# A nanobody against a DUF6916 domain

Our target is a DUF6916 domain-containing protein from Pleioneaceae, possibly just one domain of it.

Target sequence: MEKFNYQTLKSMQGEKLTLKNSDDTQVELTVDEISTTQAHDDKREAFSVLLSGDKETPLAQGTYQINHQSFGEVSLFMSPNSETEYEIIINRELQE

The site spans several strands and neighboring loops, with both acidic and hydrophobic patches. Facing it is a nanobody.

Starting binder: EVQLVESGGGLVQAGGSLRLSCVASGITIGGDHMAWYRQPPGNERDWVATITPRAINYADSVKGRFTVSRDNAKNTLYLQMNSLEPEDTATYYCWDMTWNIWGQGTLVTVSS

In silico complex, binder last:
Amino acid sequence: MEKFNYQTLKSMQGEKLTLKNSDDTQVELTVDEISTTQAHDDKREAFSVLLSGDKETPLAQGTYQINHQSFGEVSLFMSPNSETEYEIIINRELQE
Amino acid sequence: EVQLVESGGGLVQAGGSLRLSCVASGITIGGDHMAWYRQPPGNERDWVATITPRAINYADSVKGRFTVSRDNAKNTLYLQMNSLEPEDTATYYCWDMTWNIWGQGTLVTVSS
């Protein structure tokens, strides 16, 4: 989870992530855009990850296991913005 | 203190309309990514619609019947629900994704 951070995801634009839901369905989404959100400051890391997918295989909202060698495996809630775009929101306090 | 407060839910007959409001305090919602979700009795929360600065998108089950709008001057997100069906019965929640804040929900009951 700590490796799933703004700098790591920003370096991964255009790369593909492997996602698996509770039904063991496995899909690949592309890292499209990473942006800090209004909550982001010196004490709080807050950013949005936009992922793009195939129109023929729309994904439901839910918690997915997400894998990539840069951060390992994380479980995160993903919300659809459209048939092809999904959003994951990170908002956490930074530790010293 | 940051809060989202939904209102406008109630009992309505099938075919009717309701307009839900989500009033924000402690934050300004203009430009935020926001969503409406609903939780039918005994079920998980389901996505209804998302609004971003670029677009508004709806779940297939509500397209053509529900409309999202945002009034930045009133710091309020709306969900206009028309042609309501018993399957629309749920507690409706607004979610400010940018701040990761959820409202308390407002119950909508659609009777046949």

We number each chain sequentially, without an antibody scheme. Structures and binding effects alike are computed, and none has been tested experimentally.

At the outset, binder framework residues Y37, R45, D46 and W47 gather around target Q61, F77, S79 and P80. CDR1 reaches target Q38 and E87, CDR2 follows the target's N81 loop, and CDR3 stretches from target F77 to A39. Each mutant is built on the running best and compared with it, and every substitution is in the binder.

## CDR1 and CDR2 at the acidic patch and the N81 loop

We begin with H33Q+R54Y. H33 hydrogen-bonds to target E87, while R54 only grazes target E33. As long as this pair is included, the binder is predicted to fall far short of the starting design. No reliable pose emerges. Losing groups that can complement acidic residues may matter, but we cannot separate the substitutions.

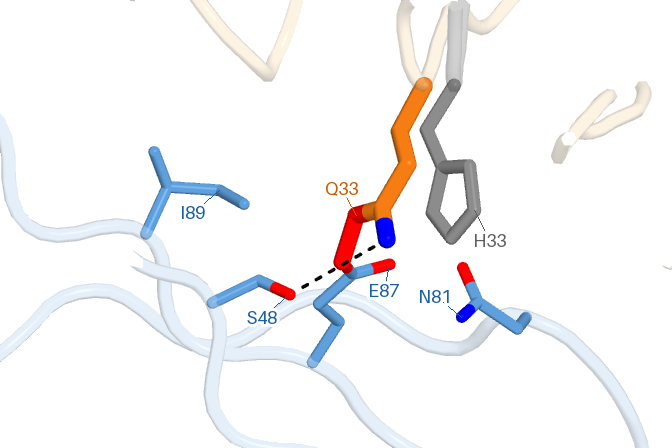
H33Q near target S48, N81, E87 and I89, with the old side chain gray, the new one orange and target residues blue. Throughout, dashed lines are the polar contacts of just the one model drawn; the discussion ignores those that don't recur across predictions.

Next is N57G, in CDR2, where asparagine hydrogen-bonds to the backbone of target N81 and rests against target S82. The substitution produces tighter predicted binding and joins the running best. Glycine only brushes target N81, so added contact is not the explanation. Perhaps its small size and flexible backbone let the loops settle together.

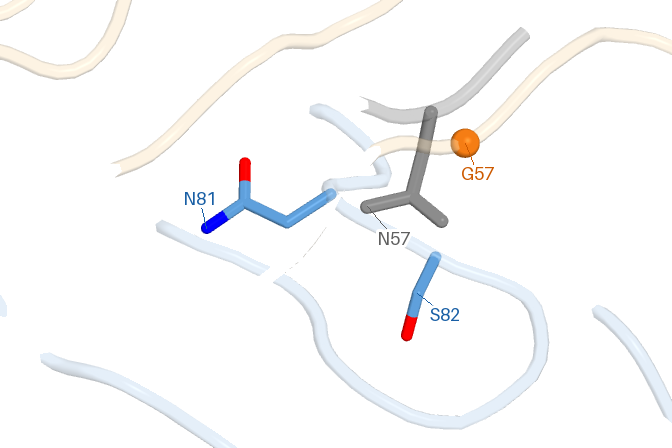
N57G beside target N81 and S82.

G57D+N100G changes that glycine along with a CDR3 asparagine that has no steady target contact. Per the model, the pair probably lowers affinity sharply. The complex has no dependable pose, and this mutant alone cannot tell us which substitution is responsible.

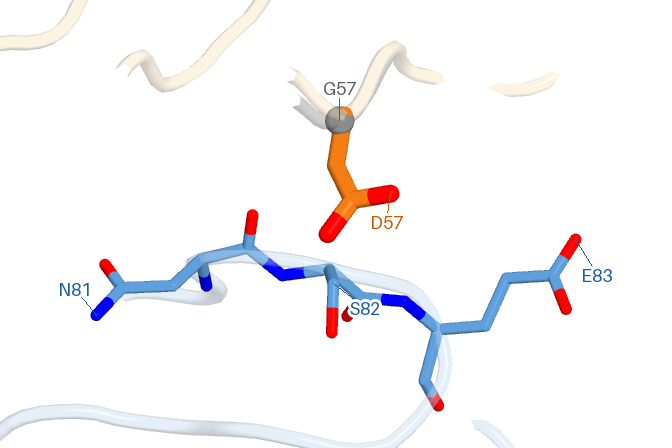
G57D laid onto the earlier pose, near target N81, S82 and E83.

Now take G57D by itself, again replacing the glycine that brushes target N81. This mutant's predicted grip is far looser, so the aspartate is enough to do the damage. It packs against target S82, but plausibly pays for bringing negative charge near target E83.

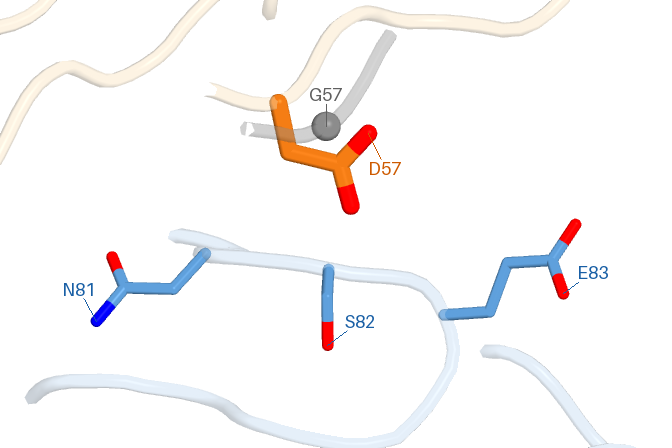
G57D beside target N81, S82 and E83.

T50F+R54K stays in CDR2. T50 hydrogen-bonds to the backbone of target P80 and leans on target N81, and R54 now forms salt bridges with target D32, E33 and E85. As a result of the pair, much of the predicted affinity is lost, with no trustworthy pose. Phenylalanine adds bulk and removes a hydroxyl, while lysine keeps the charge but lacks arginine's broad guanidinium group. Either could matter.

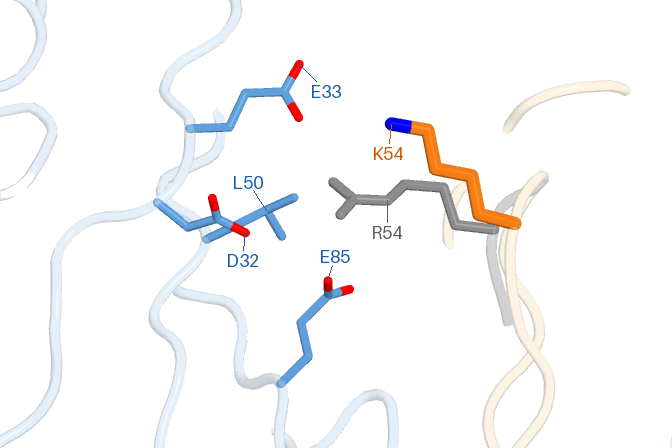
R54K laid onto the earlier pose, near target D32, E33, L50 and E85.

H33E replaces the CDR1 histidine that both hydrogen-bonds to and packs against target E87. With glutamate here, the binder is expected to trail the running best badly. The model cannot place it with confidence. Repulsion between facing glutamates is a likely cause, and the loss of the ring may contribute.

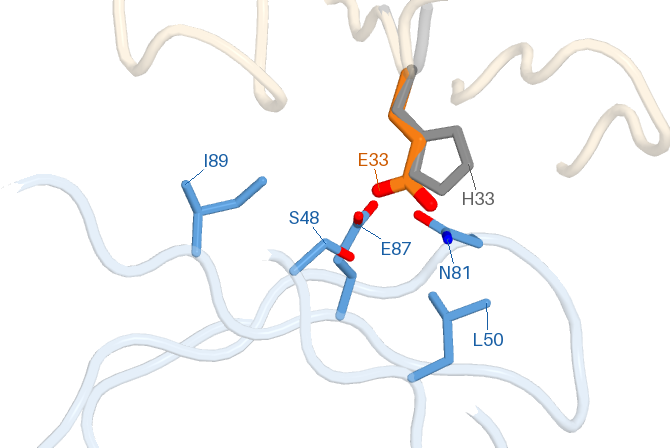
H33E laid onto the earlier pose, among target S48, L50, N81, E87 and I89.

G57S returns to the glycine lying lightly against target N81. Compared with the running best, it produces equivalent predicted binding, and we keep glycine. Serine packs against target N81 and hydrogen-bonds to its backbone. A small, neutral side chain apparently fits, though its contacts bring no net gain.

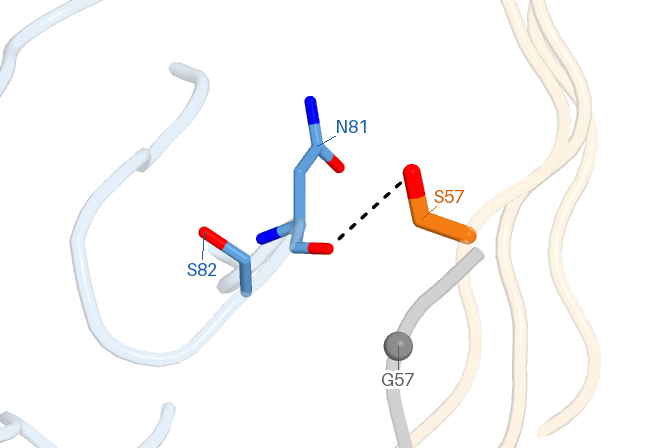
G57S beside target N81 and S82.

## CDR3 at the Q38 loop, and CDR2 across the site

T98M alters a CDR3 threonine that only skims target T37, Q38, A39, I89 and N91. Per the model, it probably boosts affinity, and we carry it forward. Methionine packs against target Q38, and its backbone hydrogen-bonds to target T37. The starting threonine also made that bond, so methionine may simply seat the loop more firmly.

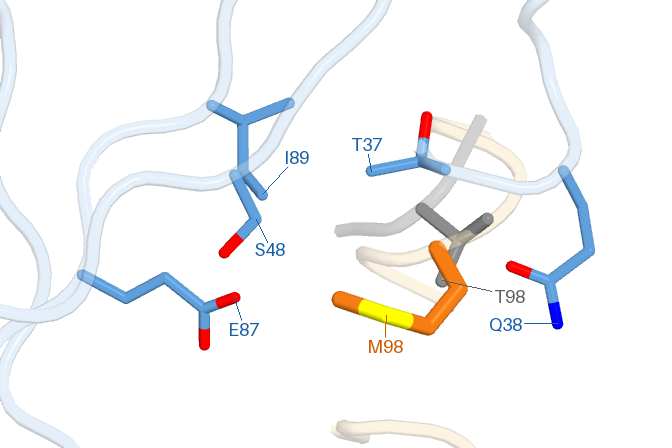
T98M near target T37, Q38, S48, E87 and I89.

With T50N, we change only the threonine that meets the backbone of target P80 and packs against target N81. The modeled grip is much weaker, and no convincing pose is found. Asparagine can hydrogen-bond too, which suggests that this spot needs threonine's compact shape and hydroxyl placement as well as polarity.

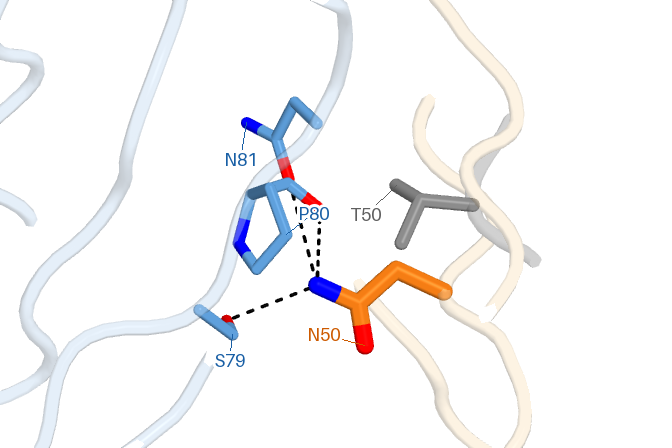
T50N laid onto the earlier pose, near target S79, P80 and N81.

A55Y puts an aromatic ring at a CDR2 position with no lasting target contact. As a result, predicted affinity is lost. The tyrosine does pack against target N81, so the contacts do not explain the decline.

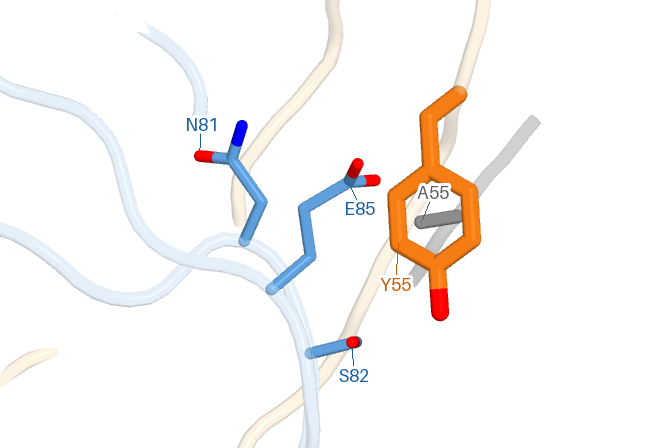
A55Y near target N81, S82 and E85.

M97I concerns the CDR3 methionine lying against target E87 and I89. With it included, the binder is predicted to track the running best closely, so methionine stays. Isoleucine covers the same residues, and binder R54 gains a salt bridge to target D32. Either hydrophobic shape seems to serve.

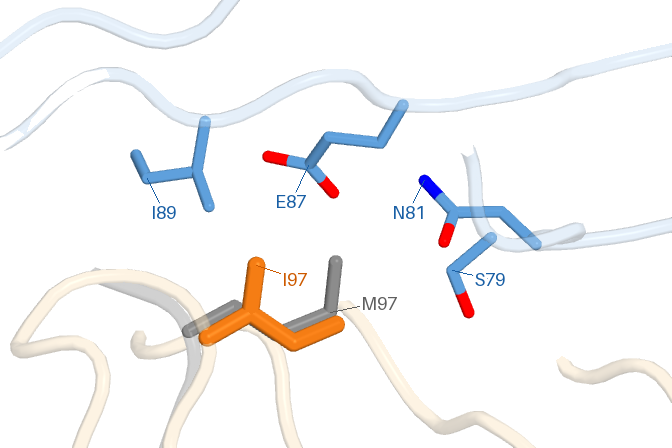
M97I near target S79, N81, E87 and I89.

N100H replaces a CDR3 asparagine in faint contact with target N91. Against the running best, it produces looser predicted binding. Histidine finds no steady partner. Binder M98 picks up packing on target N91, while binder M97 loses its packing on target E87, hinting at an unhelpful shift of the loop.

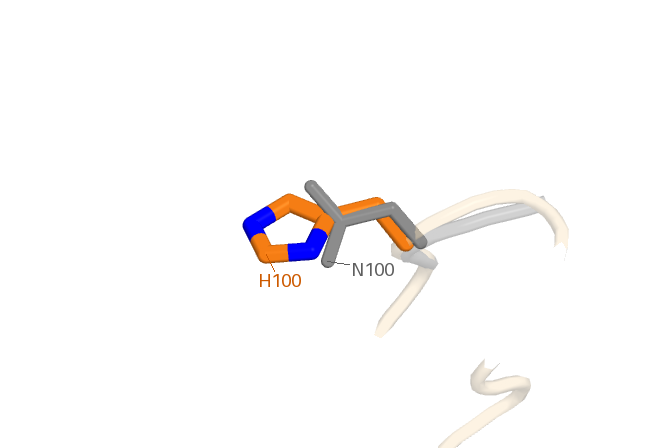
N100H with the old binder laid onto the new pose, and no target residue close enough to draw.

Next door, W99Y swaps the tryptophan resting on target Q38. Per the model, this probably leaves affinity unchanged, and tryptophan remains. Tyrosine keeps the packing and adds a hydrogen bond to target Q38, while binder R54 again reaches target D32. Either aromatic ring appears adequate.

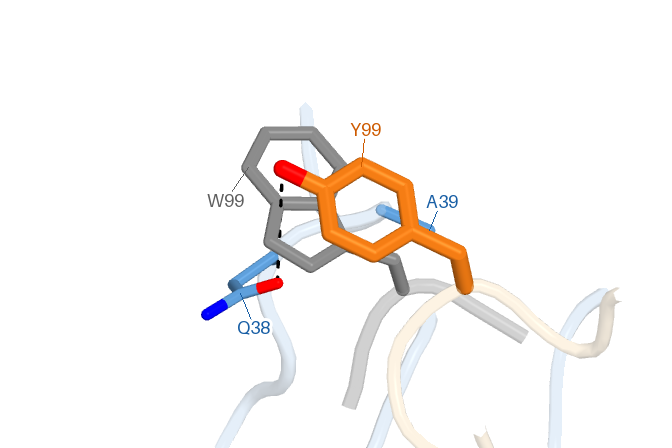
W99Y beside target Q38 and A39.

## CDR2 along the N81 loop

T50D+I56V pairs the threonine bonded to the backbone of target P80 with an isoleucine at the fringe of target N81. The predicted grip is far looser, and the pose is unresolved. Aspartate would make a poor partner for a backbone carbonyl, and the result echoes T50N, although valine's share is unknown.

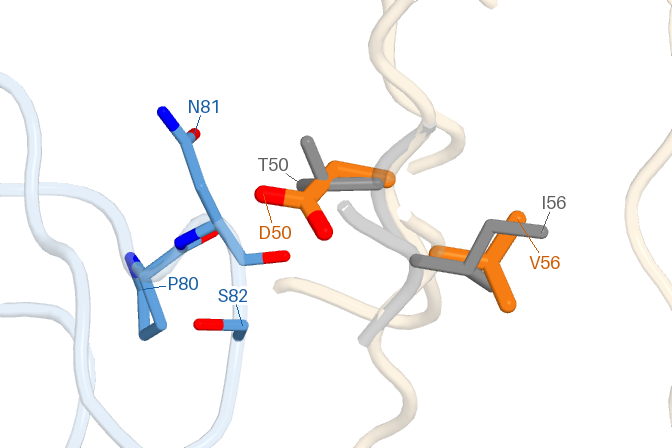
T50D+I56V laid onto the earlier pose, near target P80, N81 and S82.

T52F replaces another threonine that just reaches target N81. As a result, predicted affinity drops steeply, and no credible pose remains. There may be no room for a ring here, or the hydroxyl may help shape CDR2.

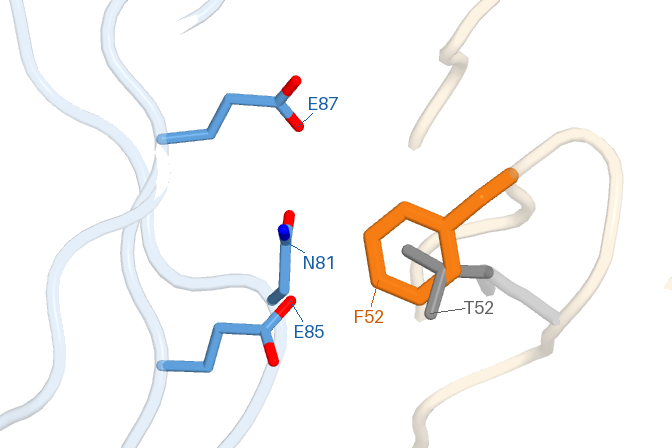
T52F near target N81, E85 and E87.

## Around the Q38 and N81 loops

G31S+M98D combines a CDR1 glycine lacking steady target contact with the methionine that packs on target Q38 and bonds through its backbone to target T37. With both included, the binder is predicted to outbind the running best, and the pair is carried forward. S31 still has no regular partner. D98 keeps the backbone bond and now packs against target T37. Binder W99 gains a backbone hydrogen bond to target N91, and binder R54 a salt bridge to target D32. CDR3 may sit better, but neither substitution can take the credit alone.

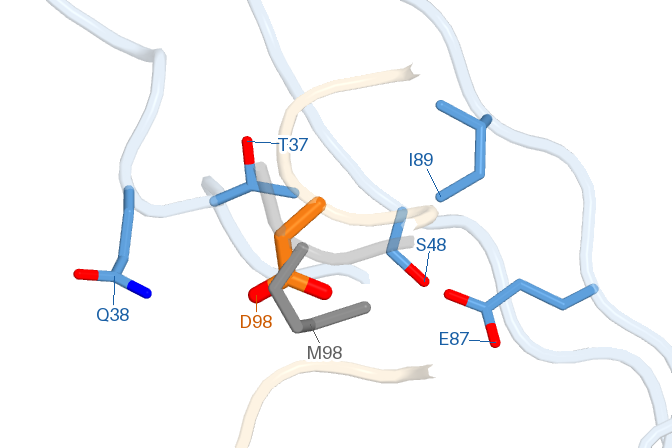
M98D near target T37, Q38, S48, E87 and I89.

In T52V+G57A, the threonine lightly touches target N81, E85 and E87, and the glycine shares a backbone-to-backbone hydrogen bond with target N81. The pair produces much looser predicted binding. Valine packs against target N81, while alanine merely grazes target N81 and S82. Binder D46 loses its hydrogen bond to target Q61, binder W47 its bond to the backbone of target P80, and binder R54 its salt bridge to target D32. Small changes seem to unsettle a wide area, though we cannot say which is responsible.

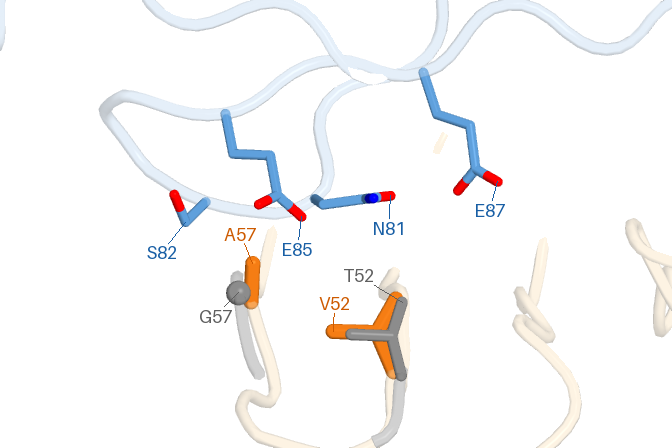
T52V+G57A near target N81, S82, E85 and E87.

D32A removes the binder's CDR1 aspartate, which hydrogen-bonds to target Q38. Per the model, affinity probably stays about the same, and we keep aspartate. Alanine hardly reaches target Q38. Binder H33 trades its contacts with target E87 for packing on target T37 and I89, binder W47 gains packing on target N81, and binder R54 lets go of target D32. The gains may offset the losses.

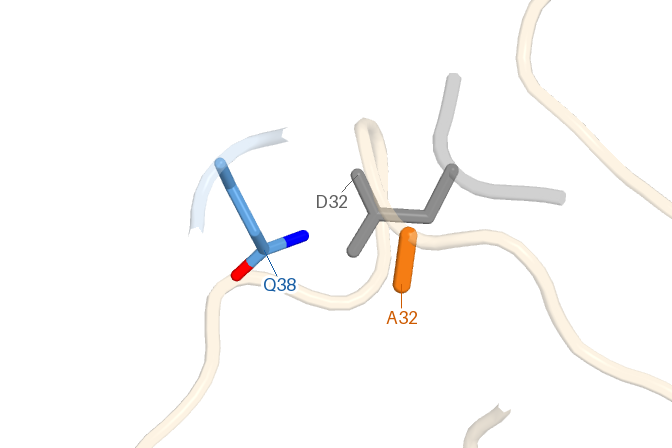
Binder D32A beside target Q38.

## What this target wants

The best design overall carries G31S+N57G+T98D, and its predicted binding is far better than the start's, with a confidently modeled interface.

Final binder: EVQLVESGGGLVQAGGSLRLSCVASGITIGSDHMAWYRQPPGNERDWVATITPRAIGYADSVKGRFTVSRDNAKNTLYLQMNSLEPEDTATYYCWDMDWNIWGQGTLVTVSS

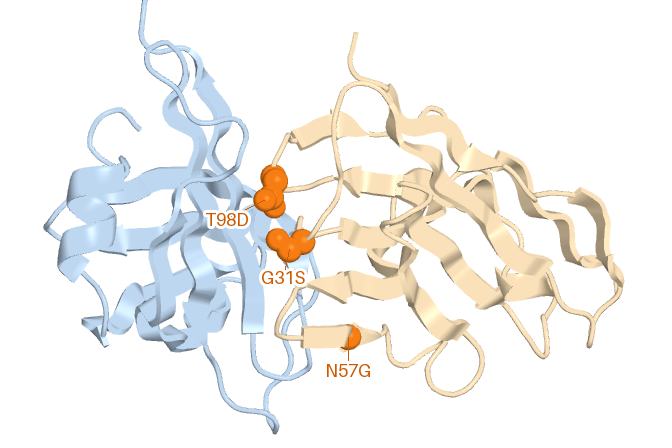
The final complex, with the target pale blue, the binder pale orange and side chains that differ from the start as orange spheres.

The modeled interface rests on binder aromatics Y37, W47 and W95 covering target Q61, F77, S79 and P80, supported by hydrogen bonds from binder R45 and D46 to target Q61. None of these was varied, nor was binder K63, which pairs with target E83.

Along the target's P80 and N81, the predictions favor threonine at binder positions 50 and 52, and glycine or serine at 57. Toward the acidic patch, they favor keeping binder H33 near target E87 and binder R54 near target D32, E33 and E85, although R54 was never changed alone.

CDR3 looks more accommodating. Methionine or isoleucine suits binder position 97 over target I89, and tryptophan or tyrosine suits 99 against target Q38. Position 98 holds target T37 through its backbone, doing well with methionine, and better as aspartate together with binder S31.

The predictions argue against acidic side chains at binder positions 33 and 57, bulky rings at 52 and 55, and histidine at 100. An added contact is no guarantee of a predicted gain, since the fit of the whole loop appears to count for more.